# Designing a minibinder against antitoxin Xre

Our target was antitoxin Xre from Yersinia enterocolitica serotype O:8 / biotype 1B.

Target sequence: MRAYHPTPATKTRALWREIGLPASRGTVLVDSIKMGFSVDVIDSIHLWASIPKAEILRATGIPSRSLTRRRTHDGRFTPEESERIARFVRVMDAAVDLFGGDKGKAITWMSTPIKGLGHRSPDSLLETETGALEVCDLIGRLEHGVFS

Starting binder: STLEEDKRILADMEAIFKRFARRSRRARRDGDEAMLAALEVEEARLIALAQREYNKMSNPELKKELKAAFILYVLP

Backbone model:
Amino acid sequence: MRAYHPTPATKTRALWREIGLPASRGTVLVDSIKMGFSVDVIDSIHLWASIPKAEILRATGIPSRSLTRRRTHDGRFTPEESERIARFVRVMDAAVDLFGGDKGKAITWMSTPIKGLGHRSPDSLLETETGALEVCDLIGRLEHGVFS
Amino acid sequence: STLEEDKRILADMEAIFKRFARRSRRARRDGDEAMLAALEVEEARLIALAQREYNKMSNPELKKELKAAFILYVLP
């Protein structure tokens, strides 16, 4: 047994635990990304969100052929793919918080075209860091009660 | 503000947000470009109103409800 580390938010960050990730931030997450997430995290996200696997792959910019190859090789995404998955989960987690823990509203909103995002849905912007930052900025303003 | 005032604000604003959403959906469905343009102007006013009313509120749970309603009905 390794040293006890109370800062991992497994109790307070249920989404990350439910999809099999060890932490939502910090060096533990960095190490997990460098090792590569298990391809099973796609299945776990699908079960958690009730979102088709194809849509999860589209939102993360991971071709379905890449998932097939990872499964037949070592069963792990590359560090770059893992970073894209972590980005997706981070934005979903923020959206759930925005709705006070209401997963259903968060998932629905993430797939709904938003005028302030150029009539794009938030989940359509997560393929790039720039797009994810725009979604995170919008969520952050709304979390702080800024409606404009 | 009082709890009663916050409840009134929430109820009034939710009704306004829902009506705005219905009018927006109808205008899009019908391709009513004049109405869509008018709704853009109305949206700017609604954002300012929502911000003012939100800032008056004190009850944290009711403020969250108003915010959620705005996000679900006005932003799309």

Every structure and change in binding here was predicted by computer, and none was measured.

## 1. Q51F, Y54L

With Q51F and Y54L in the binder's second helix, predicted affinity went down. Q51 had hydrogen-bonded to the backbone of target G145 and F147, which phenylalanine's side chain cannot do. L54 still touched target F147 but no longer reached G145. Either loss could have mattered, and the starting design stayed our parent, the best so far.

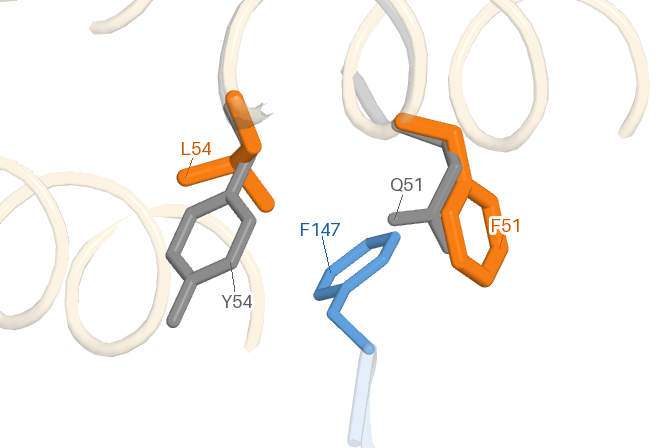
Q51F and Y54L beside target F147, with old side chains gray, new ones orange and target residues blue. These views use one predicted model apiece and draw its polar contacts as dashes; the text goes by what most predictions agree on, which may be fewer bonds.

## 2. E43D, L66I

The bottom line on E43D and L66I was slightly improved predicted binding, making this the parent. The shorter acid kept its salt bridge to target K115, while I66, in helix 3, let go of target F147. Binder K67 gained a hydrogen bond to the backbone of target L142, which may have helped.

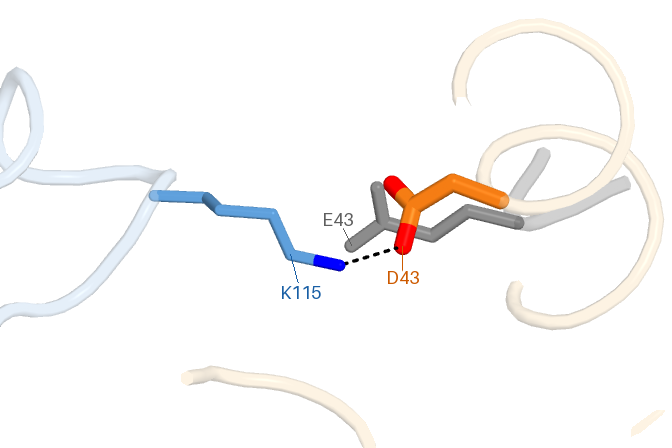
E43D beside target K115.

## 3. Q51Y, K67I

Set against the parent, Q51Y with K67I was predicted to underperform badly. Q51 had bonded to the target backbone at G145 and F147, and K67 at L142 and E143. Both replacements merely rested against target F147, with I67 also reaching V146. Packing apparently could not replace those hydrogen bonds.

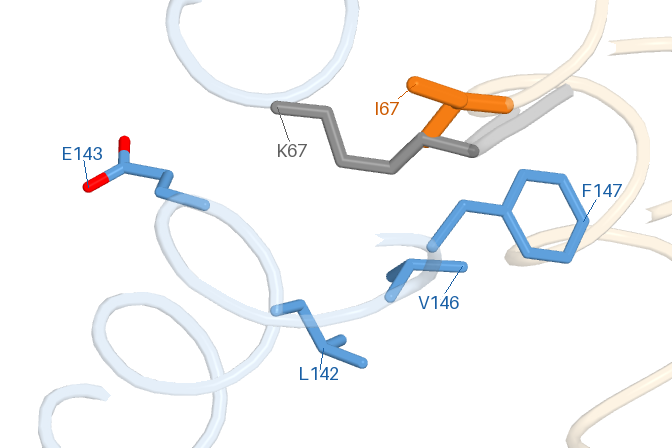
K67I with target L142, E143, V146 and F147.

## 4. R19D, I47A, A50G

For R19D, I47A and A50G, computed affinity fell. Position 19, in helix 1, had no lasting contact either way. I47 and A50 had both leaned on target F147, and their smaller replacements only grazed it, plausibly leaving the ring less covered. Binder Q51 also lost its hydrogen bonds to the target.

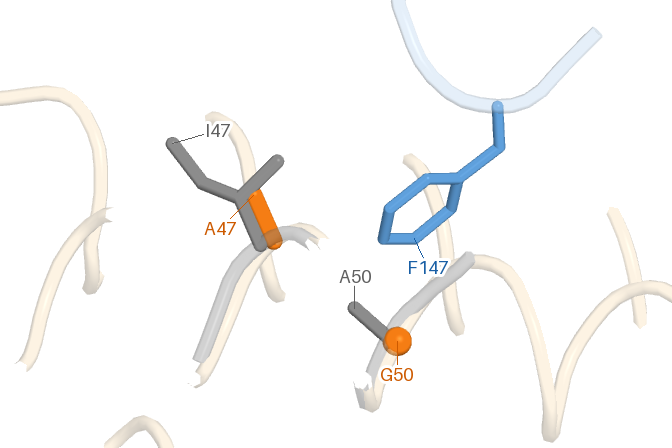
I47A and A50G beside target F147.

## 5. A50G, I66L, A68D

The verdict on A50G, I66L and A68D was slightly better predicted binding, and all three were carried forward. Where alanine had made no stable contact, D68 formed a salt bridge with target K105. That seemed the likeliest benefit, since G50 only brushed target F147 and L66 stayed unengaged, though no mutation was tested alone.

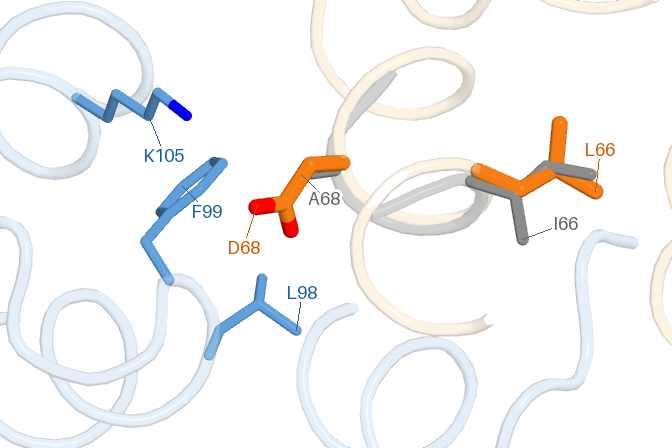
A68D and I66L with target L98, F99 and K105.

## 6. R28D, Y54F

R28D with Y54F underperformed the parent in the prediction. Removing a positive charge near target K115 should have eased repulsion. But F54, lacking the hydroxyl, lost touch with target G145, as did binder Q51, and binder I47 came away from target F147 and S148. Those losses may have outweighed any relief.

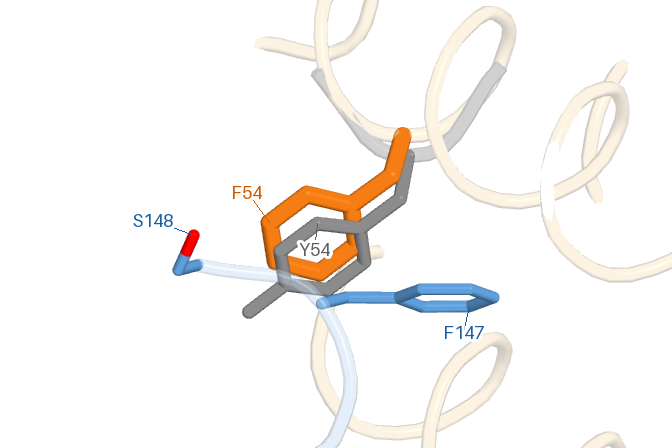
Y54F beside target F147 and S148.

## 7. A21G, I47M

With A21G and I47M, predicted affinity stayed about flat, so the parent remained. Position 21 had no regular target partner, and methionine, hydrophobic like isoleucine, covered the same target residues, F147 and S148. Binder D43 lost its salt bridge to target K115 without an evident net cost.

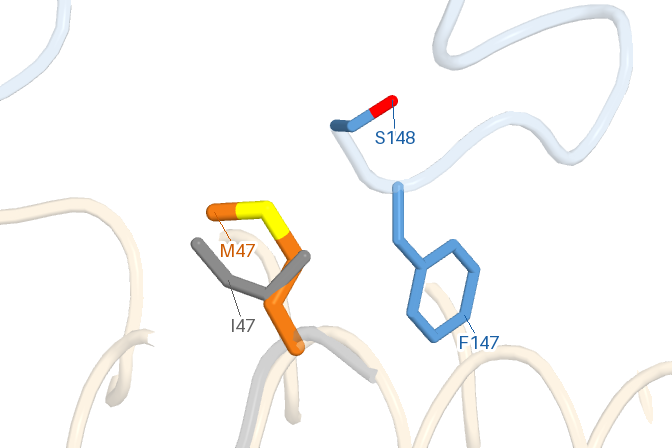
I47M beside target F147 and S148.

## 8. I47M, D68N

The upshot of I47M and D68N was poorer predicted binding. M47 again preserved the packing, but neutral N68 gave up the salt bridge to target K105 and only skimmed L98 and F99. Since methionine had just been tolerated, suspicion fell on the missing charge.

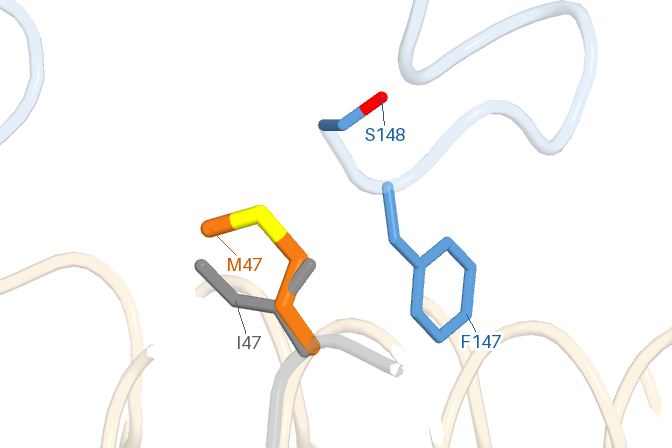
I47M with target F147 and S148.

## 9. R19D, R25A, R29A, A44V

Together, R19D, R25A, R29A and A44V roughly matched the parent in predicted binding and were not kept. None of these positions held on to the target before or after, which probably explained why removing three arginines mattered so little.

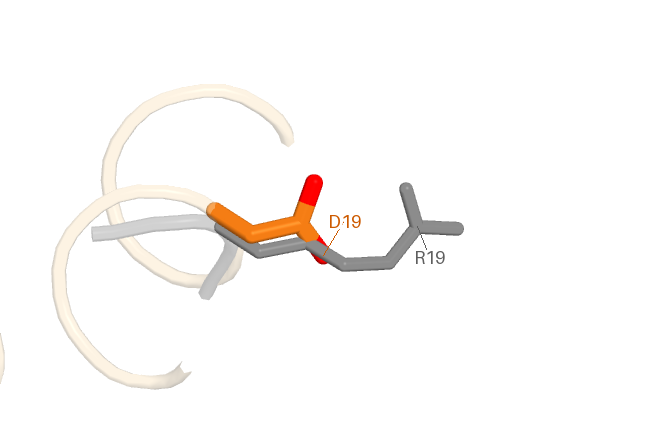
R19D, with no target residue near enough to draw.

## 10. Q51N, Y54W, K64I

With Q51N, Y54W and K64I, modelled affinity dropped sharply. The shorter N51 bonded to the backbone of target F147 but no longer to G145, and I64 lost lysine's bond to the backbone of target L98. Binder K67 also rearranged its bonds. W54 spread onto target H144, but extra packing apparently could not offset the disturbed polar contacts.

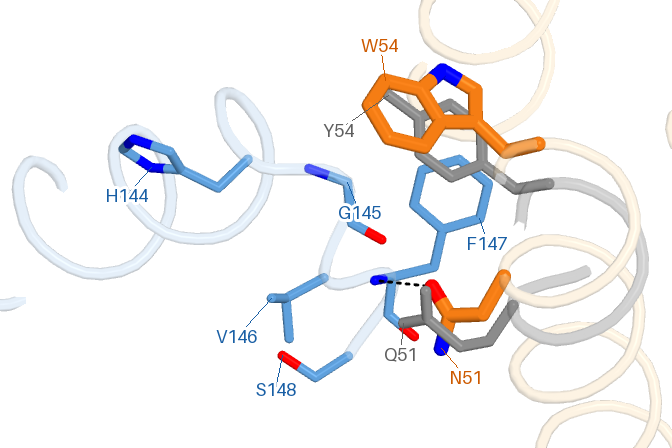
Q51N and Y54W along target H144 through S148.

## 11. G50Q, K67F

The bottom line on G50Q and K67F was weaker predicted binding. The binder shifted, and both new side chains settled against target M1 instead of F147. Position 67 lost its bonds to the backbone of target L142 and E143, again suggesting that a hydrophobic residue could not do lysine's job, although added bulk at 50 may have contributed.

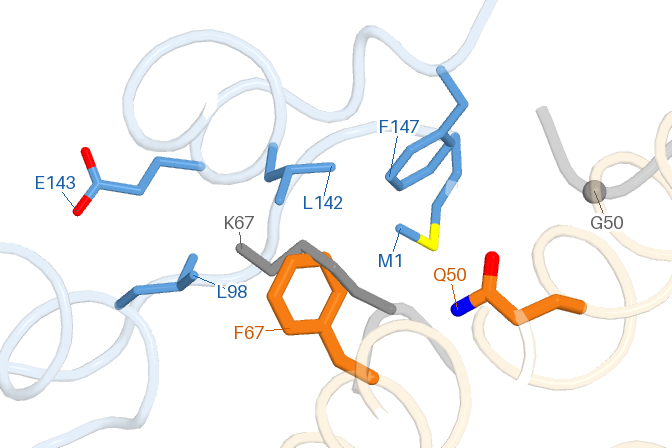
K67F and G50Q with target M1, L98, L142, E143 and F147.

## 12. R25A, D43E, I47M, K64Q

The set R25A, D43E, I47M and K64Q was predicted to outperform the parent, and replaced it. Q64 kept the hydrogen bond to the backbone of target L98 and added packing against F99 and G100. E43 still paired with target K115, M47 touched only target F147, and A25 stayed unengaged. Binder Q51 moved its hydrogen bonding to the backbone of target S148. Glutamine's closer fit at 64 was an appealing explanation, but it was not isolated.

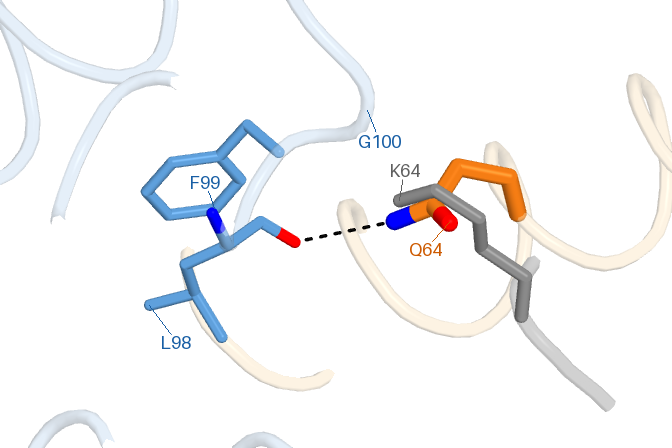
K64Q beside target L98, F99 and G100.

## 13. G50A, Q64K, D68I

For G50A, Q64K and D68I, predicted affinity edged down. A50 regained contact with target F147, but K64 touched only target G100, and I68 kept target F99 while losing the salt bridge to K105. The recovered packing may have softened those polar losses.

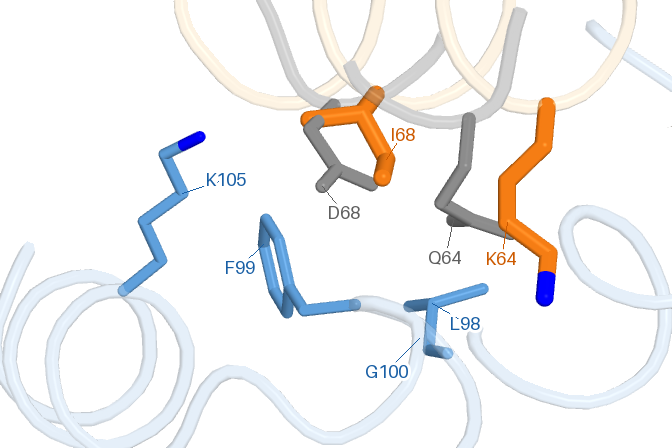
D68I and Q64K with target L98, F99, G100 and K105.

## 14. Y54W, Q64R, D68S, P76Q

The verdict on Y54W, Q64R, D68S and P76Q was poorer computed binding. W54 added target S148, but R64 lost target L98 and F99, and S68 lost target K105. The binder's terminal proline had nestled against target T112 and I114, with a backbone hydrogen bond to K115; glutamine kept only T112. Any of these losses could have contributed.

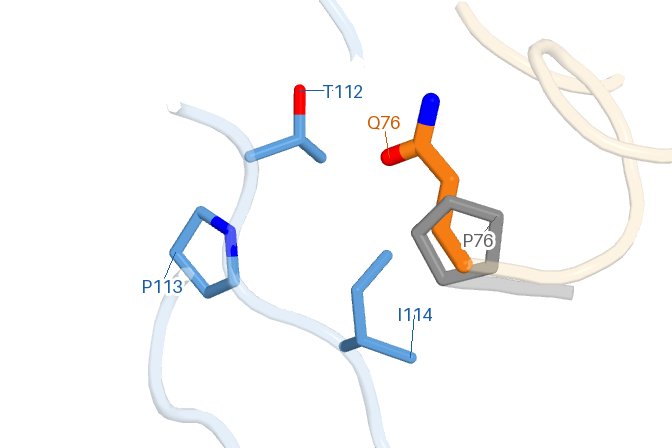
P76Q beside target T112, P113 and I114.

## 15. Q64S, E65Q

Q64S with E65Q fell short of the parent in the prediction. Serine, probably too short, lost glutamine's hold on target L98, F99 and G100. Position 65 hardly met target K105 in either form, so Q64S was the likelier cause.

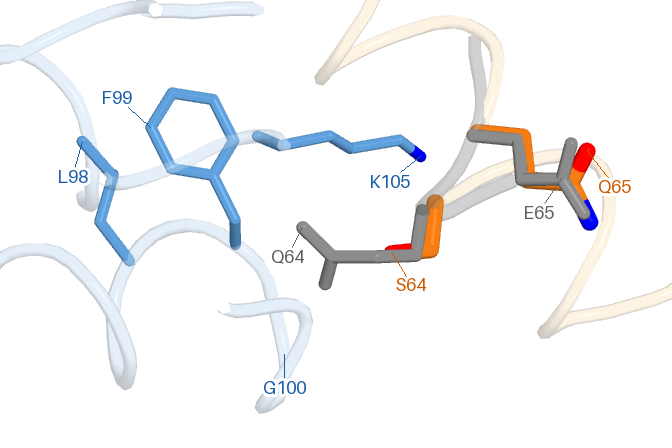
Q64S and E65Q with target L98, F99, G100 and K105.

## 16. A25K, Q64R, D68S

With A25K, Q64R and D68S, expected affinity held about level, and the parent stayed. K25 found no partner, and S68 lost the salt bridge to target K105. This time, however, R64 kept the bond to the backbone of target L98 and formed a salt bridge with target E143, perhaps compensating.

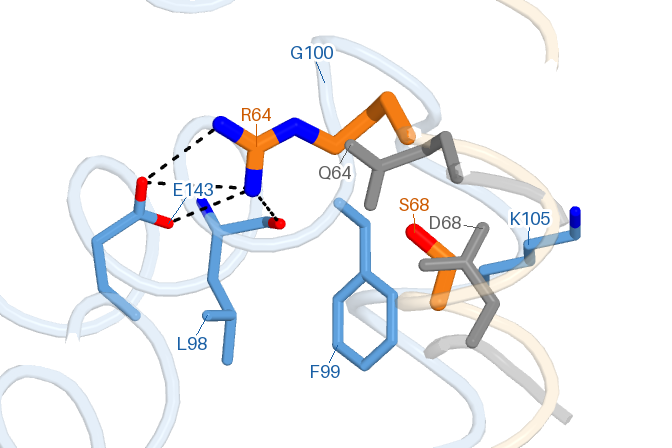
Q64R and D68S with target L98, F99, G100, K105 and E143.

## 17. M47F, Y54W, Q64R, P76Q

The upshot of M47F, Y54W, Q64R and P76Q was poorer predicted binding. F47 and W54 both stayed on target F147. R64 bonded to target L98 but lost F99 and made no bridge to E143. Q76 retained the backbone bond to target K115 yet again lost I114, hinting that proline's ring suited that hydrophobic spot, though both P76Q variants also carried Y54W and Q64R.

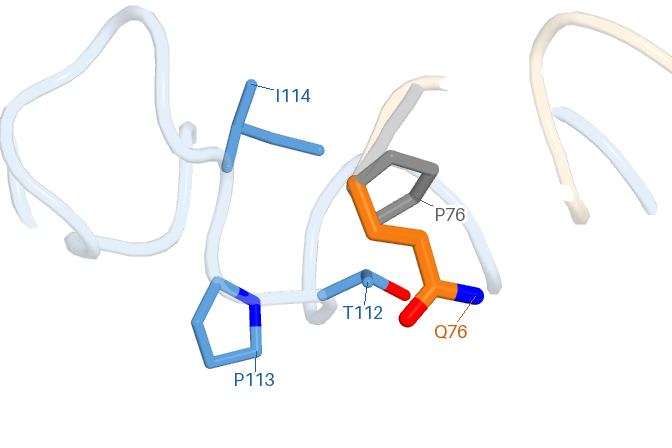
P76Q with target T112, P113 and I114.

## What this target wants from a binder

The best design was variant 12, predicted to bind far better than the start. Its net mutations were R25A, I47M, A50G, K64Q and A68D.

Final binder: STLEEDKRILADMEAIFKRFARRSARARRDGDEAMLAALEVEEARLMALGQREYNKMSNPELKQELKDAFILYVLP

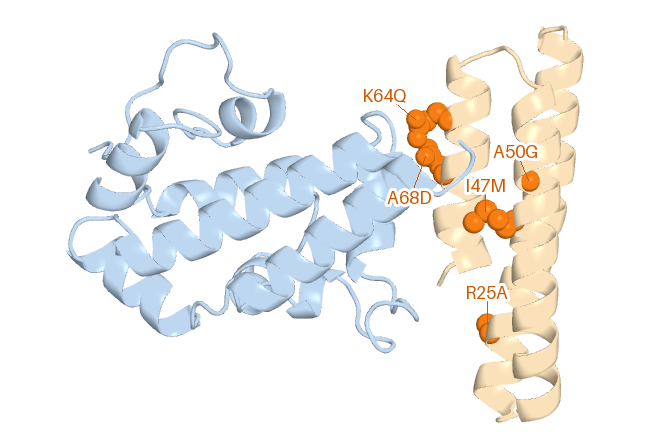
The final complex, with the target pale blue, the binder pale orange and side chains that differ from the start as orange spheres.

The predictions favored hydrophobic cover for target F147, supplied by binder M47, Y54, L66 and F70. Isoleucine also served at 47, and glycine or alanine at 50. Binder I71 and L72 covered the patch around target F99, though neither was varied.

Around that packing, they favored side chains able to hydrogen-bond to the target's backbone: glutamine at 51, lysine at 67 and glutamine at 64, where arginine was sometimes tolerated. Aspartate at 68 suited target K105, either acid at 43 paired with target K115, and proline at 76 fitted against target T112 and I114.

They disfavored variants that replaced Q51, Y54, K67 or P76, shrank 47 to alanine, put serine or isoleucine at 64, or removed the charge at 68 without a new salt bridge in the same region. Because the mutations always came in groups, each of these preferences remained an inference.